# A nanobody against an Impact N-terminal domain-containing protein

The target was an Impact N-terminal domain-containing protein from Helicobacter didelphidarum, possibly a single domain of it. The site centred on a strand running from T131 to E137, with the isoleucines I133, I134 and I135 in its middle. Other strands contributed E160 and I169, and helices supplied R141 and Y181.

Target sequence: MDSCLSHVCENTENSDITNFFKQRKDSILRVLRDEHKKACHFVEAFRILNQHGHIIEGSSDDGEPKGSSGVPMLEVLRGKEMVNILCICVRYFGGTKLGVGGLVRAYSQAILNACCKANEKNIIIEYKQLTTIIIQEKASRYNLIVYLAQQYHIEITHREFIQENMSLILLGEKEQLERLYSELTK

Starting nanobody: QVQLVETGGGLVQAGGSLRLSCAASGRSISNYYVAWFRQAPGTEREFVALIRPSGATNYADSVKGRFVISRDNDKNMAYLQMNSLKSEDTAIYYCGAARPRRYLIVPETSSYDYWGQGTQVTVSS

Backbone model:
């Protein structure tokens, strides 16, 4: 396997992330084809997380035997839970006679190596899907909520106190917010 | 038992402004959370803005600084003033309302008990 590149895609605003990504991918492929004019295959796999929490993924064998290259790469990305990433492996004509099983292993290893290299360069970031909730509680429970928010890595972004009651806005991972709320309702 | 009706949608040039209205009937919604969501073709409804019974507000990052949600409890109305409109603001805008509760997930549609039928906003370039 001659080379494998990974590219971390930043989220764009609005709901048309698929079209933005497609245009970005086409631009990257155009550059790579110009740089590697003698290469025969530009195999790709990607996984994009949209603003609604849905994963859009795909792969291309780019002339390799069906299922021998793009799908194995995509399965590596799935197994590592990688999102907002495009990987492209470049193969030159005259490669070894590996058969389909050999190609699957070669492309899988190439993408594993590329992911490892990207991680060493700190371009891989743990993705956290955050949400906002409003909680209504007695003001006397404020210190408990502060404690729980700290324990669950939840941010209190707004505080409103009215007499004996309060309204708080919390920002955090949905599961941790639900844990906090469950502690309040016991 | 609460009905919500959105008005004020239409065609507007990019950079322009539009004001949406949400009229509630059946019951007073003065103690309800009121929110605007929007939906472009082929997408799910996304959160735009919320106003609490206290008058305090929340906005999606994509509209912060451009949109203003407000309410008039005497008229049982909520409003969305949309300024500096962009083509990506094109969508059907929905008014949603939620009864008072201890726990509300702001951007989730399931948090809201009542919905209007929506009003189309189209921003031309």
């Amino acid at each position: 396997m001659d080379s494998c590149l990974s590219h971390v895609c930043e989220n764009t605003e609005n709901s048309d992330i698929t079209n933005f990504f497609k245009q970005r991918k086409d631009s990257i492929l155009r550059v790579l084809r110009d740089e590697h004019k003698k290469a025969c295959h530009f195999v790709e796999a990607f996984r994009i997380l949209n603003q609604h929490g849905h994963i859009i993924e795909g792969s291309s064998d780019d002339g390799e035997p069906k299922g021998s290259s793009g799908v194995p790469m995509l399965e590596v990305l799935r197994g590592k839970e990688m999102v907002n990433i495009l990987c492209i492996c470049v193969r030159y004509f005259g490669g070894t006679k590996l058969g389909v099983g050999g190609l699957v292993r070669a492309y899988s290893q190439a993408i594993l190596n590329a992911c490892c290299k990207a991680n060493e360069k700190n371009i891989i970031i743990e993705y956290k899907q955050l949400t906002t909730i409003i909680i209504q509680e007695k003001a006397s429970r404020y210190n408990l909520i502060v404690y729980l928010a700290q324990q669950y890595h939840i941010e209190i972004t707004h505080r409103e106190f009215i007499q004996e009651n309060m309204s708080l806005i919390l920002l955090g991972e949905k599961e941790q917010l639900e844990r906090l709320y469950s502690e309040l309702t016991k | 038992q609460v009905q919500l009706v959105e008005t004020g949608g239409g065609l507007v040039q990019a950079g322009g402004s539009l004001r949406l209205s949400c009229a509630a009937s059946g019951r007073s919604i003065s103690n309800y959370y009121v929110a605007w969501f929007r939906q472009a073709p082929g997408t799910e409804r996304e959160f735009v803005a919320l106003i609490r019974p206290s008058g305090a507000t929340n906005y999606a990052d994509s509209v912060k600084g451009r949109f203003v949600i407000s309410r008039d409890n005497d008229k049982n109305m909520a409003y969305l003033q949309m300024n500096s409109l962009k083509s990506e603001d094109t969508a059907i805008y929905y008014c949603g309302a939620a009864r008072p509760r201890r726990y509300l997930i702001v951007p989730e549609t399931s948090s809201y008990d009542y919905w209007g039928q929506g009003t189309q906003v189209t921003v031309s370039s």

Numbering is sequential along each chain and follows no antibody scheme. All structures and binding changes described here came from computational prediction, and none was measured at the bench.

In the starting model, the nanobody's CDR3 lay along the central strand, with R102, L104 and V106 making backbone hydrogen bonds to the target's Q136, I134 and T132, respectively. Y33 of CDR1 and L50 and R52 of CDR2 gathered around target I134. Each step made one substitution in the running best and was compared with it.

## The face around I133 and I134

The first step, L50G in CDR2, was predicted to be harmless. The leucine had rested against target I134, whereas glycine, lacking a side chain, made no lasting contact. The binder's Y33 also lost its hydrogen bond to target Q136, while its R102 gained packing against target E137 and a hydrogen bond to the backbone of L184. With other binder residues also covering I134, this leucine was probably dispensable. The starting design remained the running best.

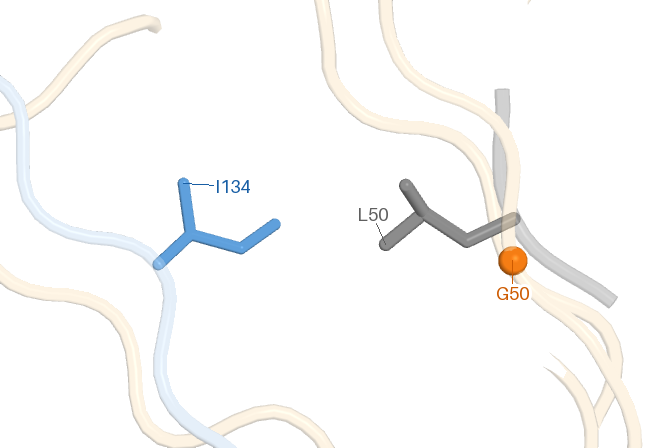
L50G beside target I134, with the old side chain in gray, the new one in orange and target residues in blue. Each close-up shows one of several predicted models, with close polar atoms joined by dashes; only those that persist from model to model count as bonds in the text.

I105R in CDR3 was predicted to be tolerated, with no real gain. Arginine kept the isoleucine's contact with target I133, as its long aliphatic stem allows, and formed a salt bridge with target E178. It also brought a positive charge near target K174, whose salt bridge with the binder's E108 disappeared. The R102 bond to target L184 appeared here too. The electrostatic gains and losses may have cancelled, and isoleucine stayed.

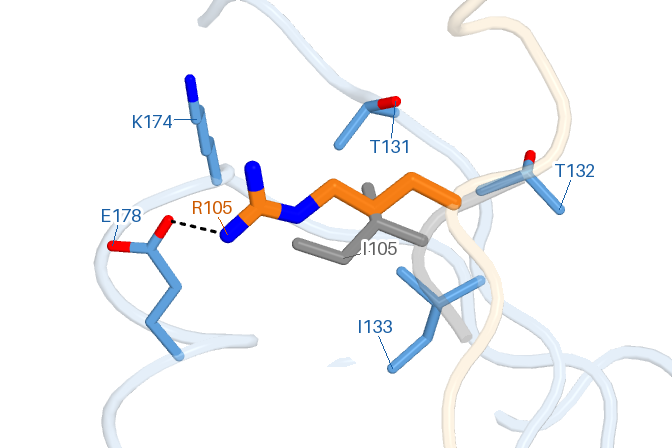
I105R with target T131, T132, I133, K174 and E178.

Y103L, also in CDR3, was expected to enhance affinity and became the running best. Tyrosine had touched the target's I133, I135 and Y181, and leucine kept I133 and Y181. Elsewhere, the binder's L104 now packed against target I134 while L50 lost that contact, R102 bonded to the target's L184 backbone, and framework E88 touched target D16. A compact, branched side chain may have let the loop settle better against this hydrophobic patch. The L184 bond alone was an unlikely explanation, since it had already appeared without benefit.

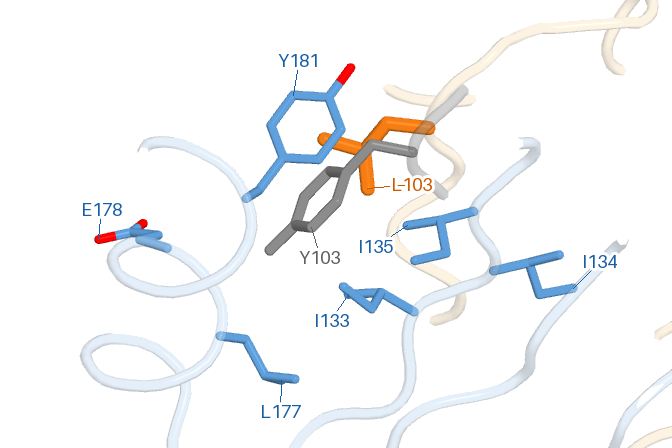
Y103L among target I133, I134, I135, L177, E178 and Y181.

P107L, further along CDR3, was predicted to be harmful. The proline had sat against target T131, but the leucine variant could not be placed on the target with confidence, leaving its contacts unknown. Proline restricts the backbone and may have held the loop in shape just after its paired stretch. It was retained.

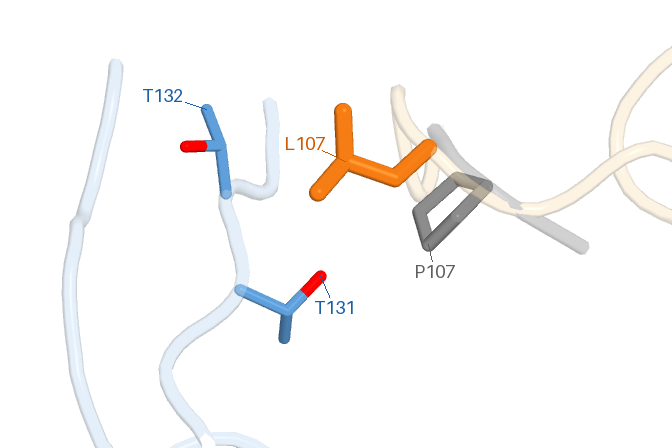
P107L next to target T131 and T132.

## The rim of the interface and the loops behind it

Affinity was expected to fall with S54F in CDR2. The serine had hydrogen-bonded to target E160; phenylalanine could not, and leaned on target I162 instead. The binder's E88 also shifted from target D16 to N14. The new hydrophobic contact apparently did not make up for removing a polar partner from the carboxylate, so serine was kept.

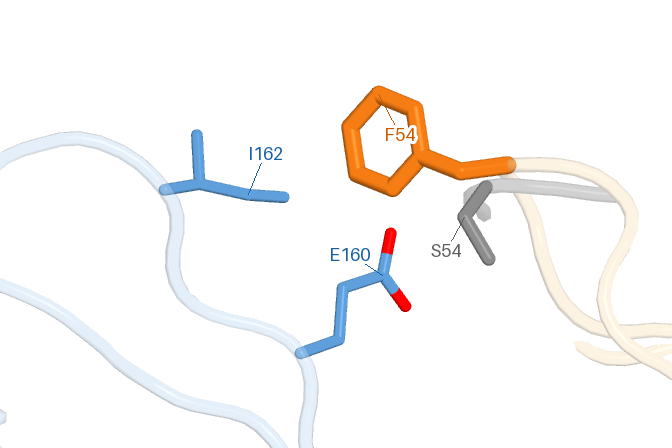
S54F with target E160 and I162.

R101K in CDR3 was predicted to be advantageous and was carried forward. Both arginine and lysine only grazed target Q136, and both are positively charged. The contacts did not explain the gain. The running best now held Y103L and R101K.

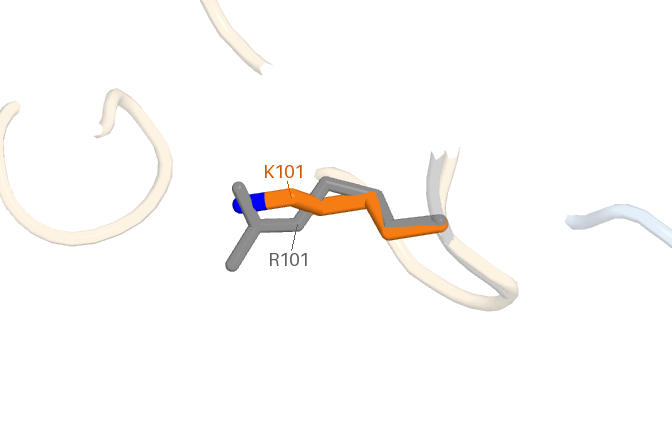
R101K, with no target residue close enough to be drawn.

For S111D, late in CDR3, the prediction was severely damaging. The serine had no stable contact with the target, and the aspartate variant gave no reliable binding arrangement. An added negative charge near the binder's own E108 might have disturbed the loop, but that was conjecture. The substitution was dropped.

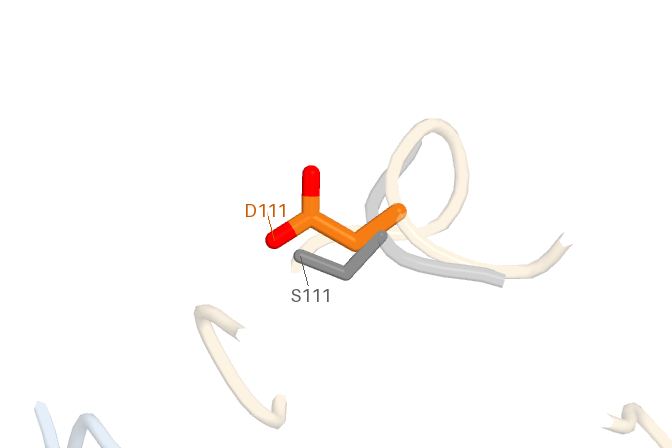
S111D, with the variant laid onto the earlier design's pose and no target residue close enough to be drawn.

S28T in CDR1 was predicted to be harmless, but no improvement. Neither residue engaged the target consistently, and adding a methyl group to a small polar side chain away from the interface plausibly changed little. The running best kept its serine.

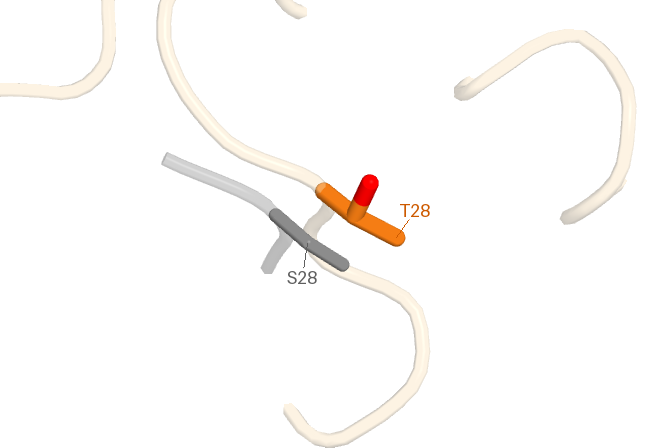
S28T, with no target residue near enough to be drawn.

P100A in CDR3 was expected to reduce affinity sharply and was discarded. Neither proline nor alanine held a contact with the target, so the contacts offered no explanation. The proline came just before the segment that paired with the target strand, and its rigidity may have helped to orient that segment.

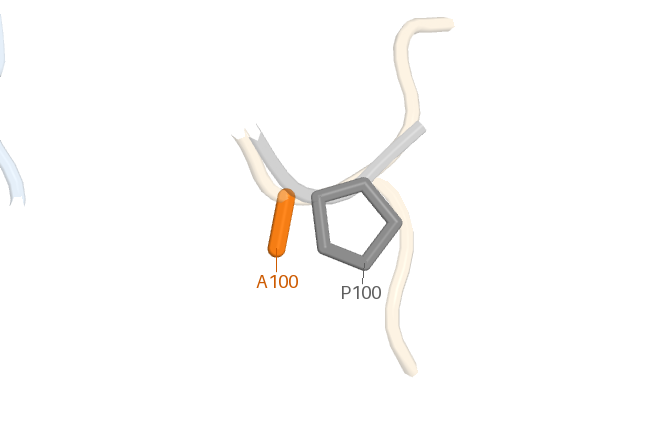
P100A, with no target residue within drawing range.

## CDR3 beside Y181

R102Y was predicted to be very harmful. Besides its backbone bond to target Q136, the arginine had formed a salt bridge with E137, packed against Y181 and hydrogen-bonded to the backbone of L184, all despite the like charge of target R141 nearby. The tyrosine variant's placement was too uncertain to read contacts from. A neutral, rigid ring could not supply the salt bridge and probably could not match arginine's reach, so R102 stayed.

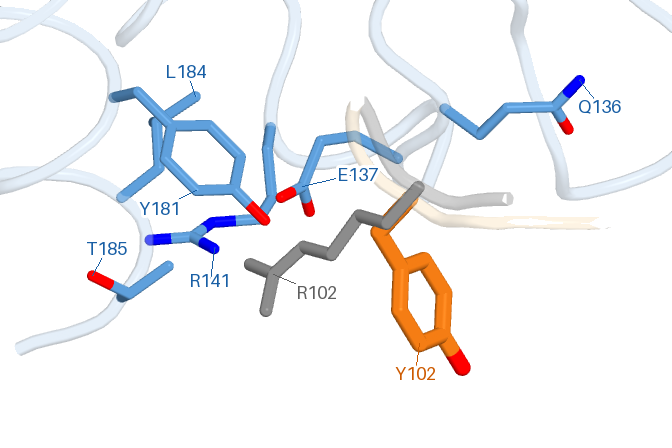
R102Y with target Q136, E137, R141, Y181, L184 and T185.

A large loss of affinity was expected from L103M, and leucine remained in place. Methionine touched the same target residues, I133 and Y181, so the contacts did not account for the difference. Since leucine had also been favored over tyrosine, the patch seemed to prefer its particular shape to either a bulky ring or a flexible, unbranched chain.

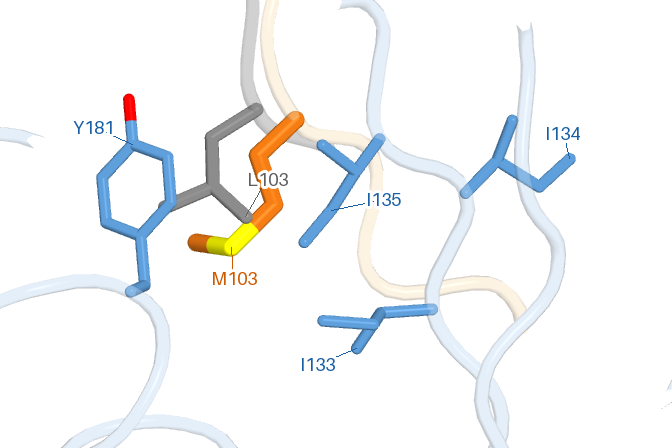
L103M against target I133, I134, I135 and Y181.

## The central strand and its neighbours

A56K in CDR2 was predicted to be damaging. Alanine had only brushed target E160, and lysine might have seemed a natural partner for that acid. In the model, however, it lay against target H158 without forming a salt bridge, and the binder's S54 lost its hydrogen bond to E160. As with S54F, losing that bond coincided with a poorer prediction. Alanine was kept.

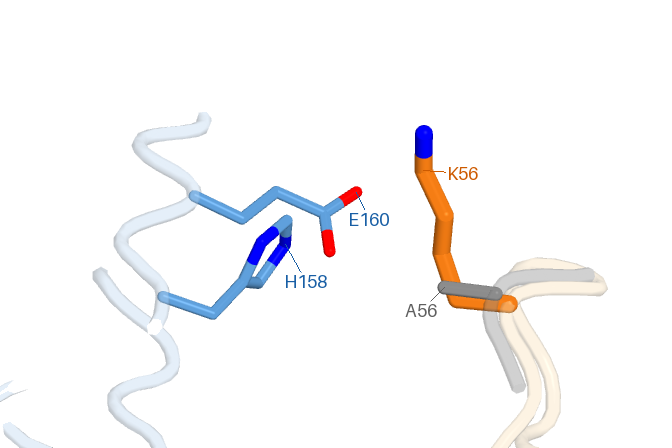
A56K near target H158 and E160.

L104V in CDR3 was predicted to be strongly harmful and was not adopted. Valine preserved the backbone hydrogen bond to target I134 but lost leucine's packing against that residue. The binder's L50 regained contact with I134, evidently without compensating. Although valine generally suits strands, it is a carbon shorter, and this position appeared to need the extra reach.

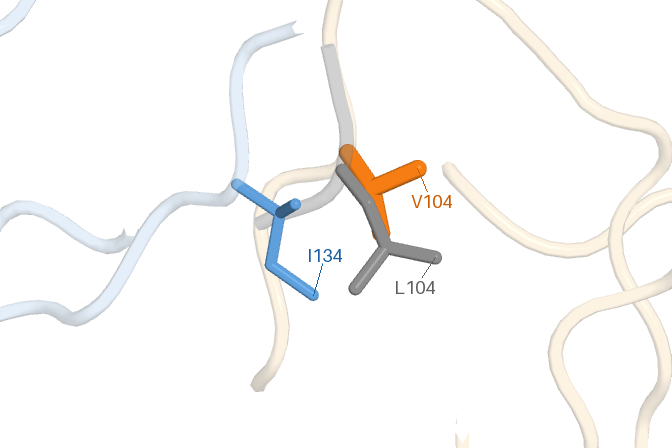
L104V beside target I134.

R52L in CDR2 was expected to enhance affinity greatly and became the running best. Arginine had lain across the target's I134 and I169 without a salt bridge, while leucine touched only I134. The binder's A56 gained contact with target H158, whereas P107 lost its contact with target T131 and E108 its salt bridge to target K174. Leucine probably suited this nonpolar surface because it covered I134 without the cost of partly burying an unpaired charge.

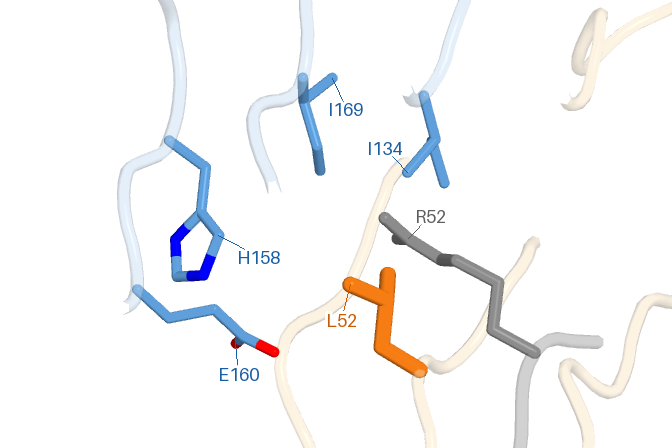
R52L with target I134, H158, E160 and I169.

R102L in CDR3 was predicted to be harmful, leaving the running best unchanged. Leucine retained the backbone bond to target Q136 but lost the salt bridge to E137, the packing on Y181 and the bond to L184. Any relief from repulsion by target R141 was apparently insufficient. Unlike the arginine at position 52, this one had polar partners, which may explain why the same substitution fared so differently.

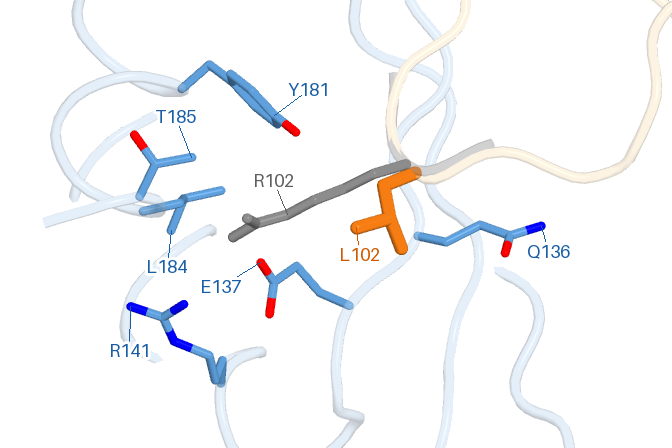
R102L with target Q136, E137, R141, Y181, L184 and T185.

## What the target wants from a binder

The best design overall carried R52L, R101K and Y103L. It was predicted to bind far better than the starting nanobody, with a confidently modelled interface.

Final nanobody: QVQLVETGGGLVQAGGSLRLSCAASGRSISNYYVAWFRQAPGTEREFVALILPSGATNYADSVKGRFVISRDNDKNMAYLQMNSLKSEDTAIYYCGAARPKRLLIVPETSSYDYWGQGTQVTVSS

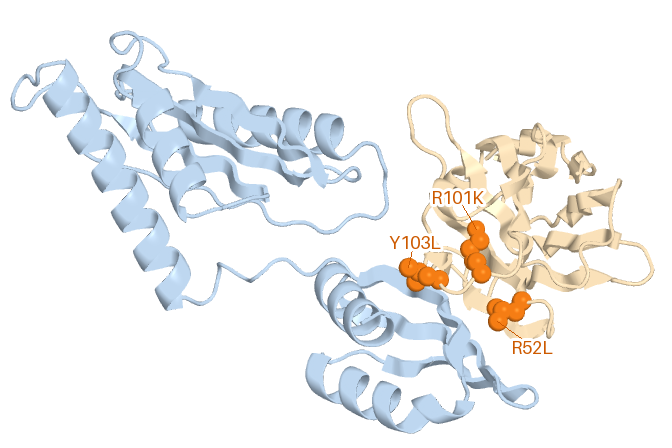
The whole final complex, with the target in pale blue, the binder in pale orange and the side chains that differ from the start as orange spheres.

The predictions favored a CDR3 paired through its backbone with the target's T132, I134 and Q136, with nonpolar side chains covering the isoleucines. Leucine was preferred at binder positions 52 and 104, against target I134, and at 103, against I133 and Y181. Y33 and V106 completed the cover of I134 but were never varied. At the polar margins, the models favored arginine at 102, reaching target E137 and the L184 backbone, and serine at 54, bonded to target E160, with a small alanine nearby at 56. Lysine was preferred at 101 for reasons that remained unclear, while positions 28, 50 and 105 tolerated the substitutions tried.

The predictions argued against an unpaired charge over I134, a shorter side chain at 104, methionine or tyrosine at 103, uncharged replacements for R102, and bulky residues at 54 or 56. They also favored leaving P100, P107 and S111 alone, probably because residues with little or no target contact can still shape the loop that binds.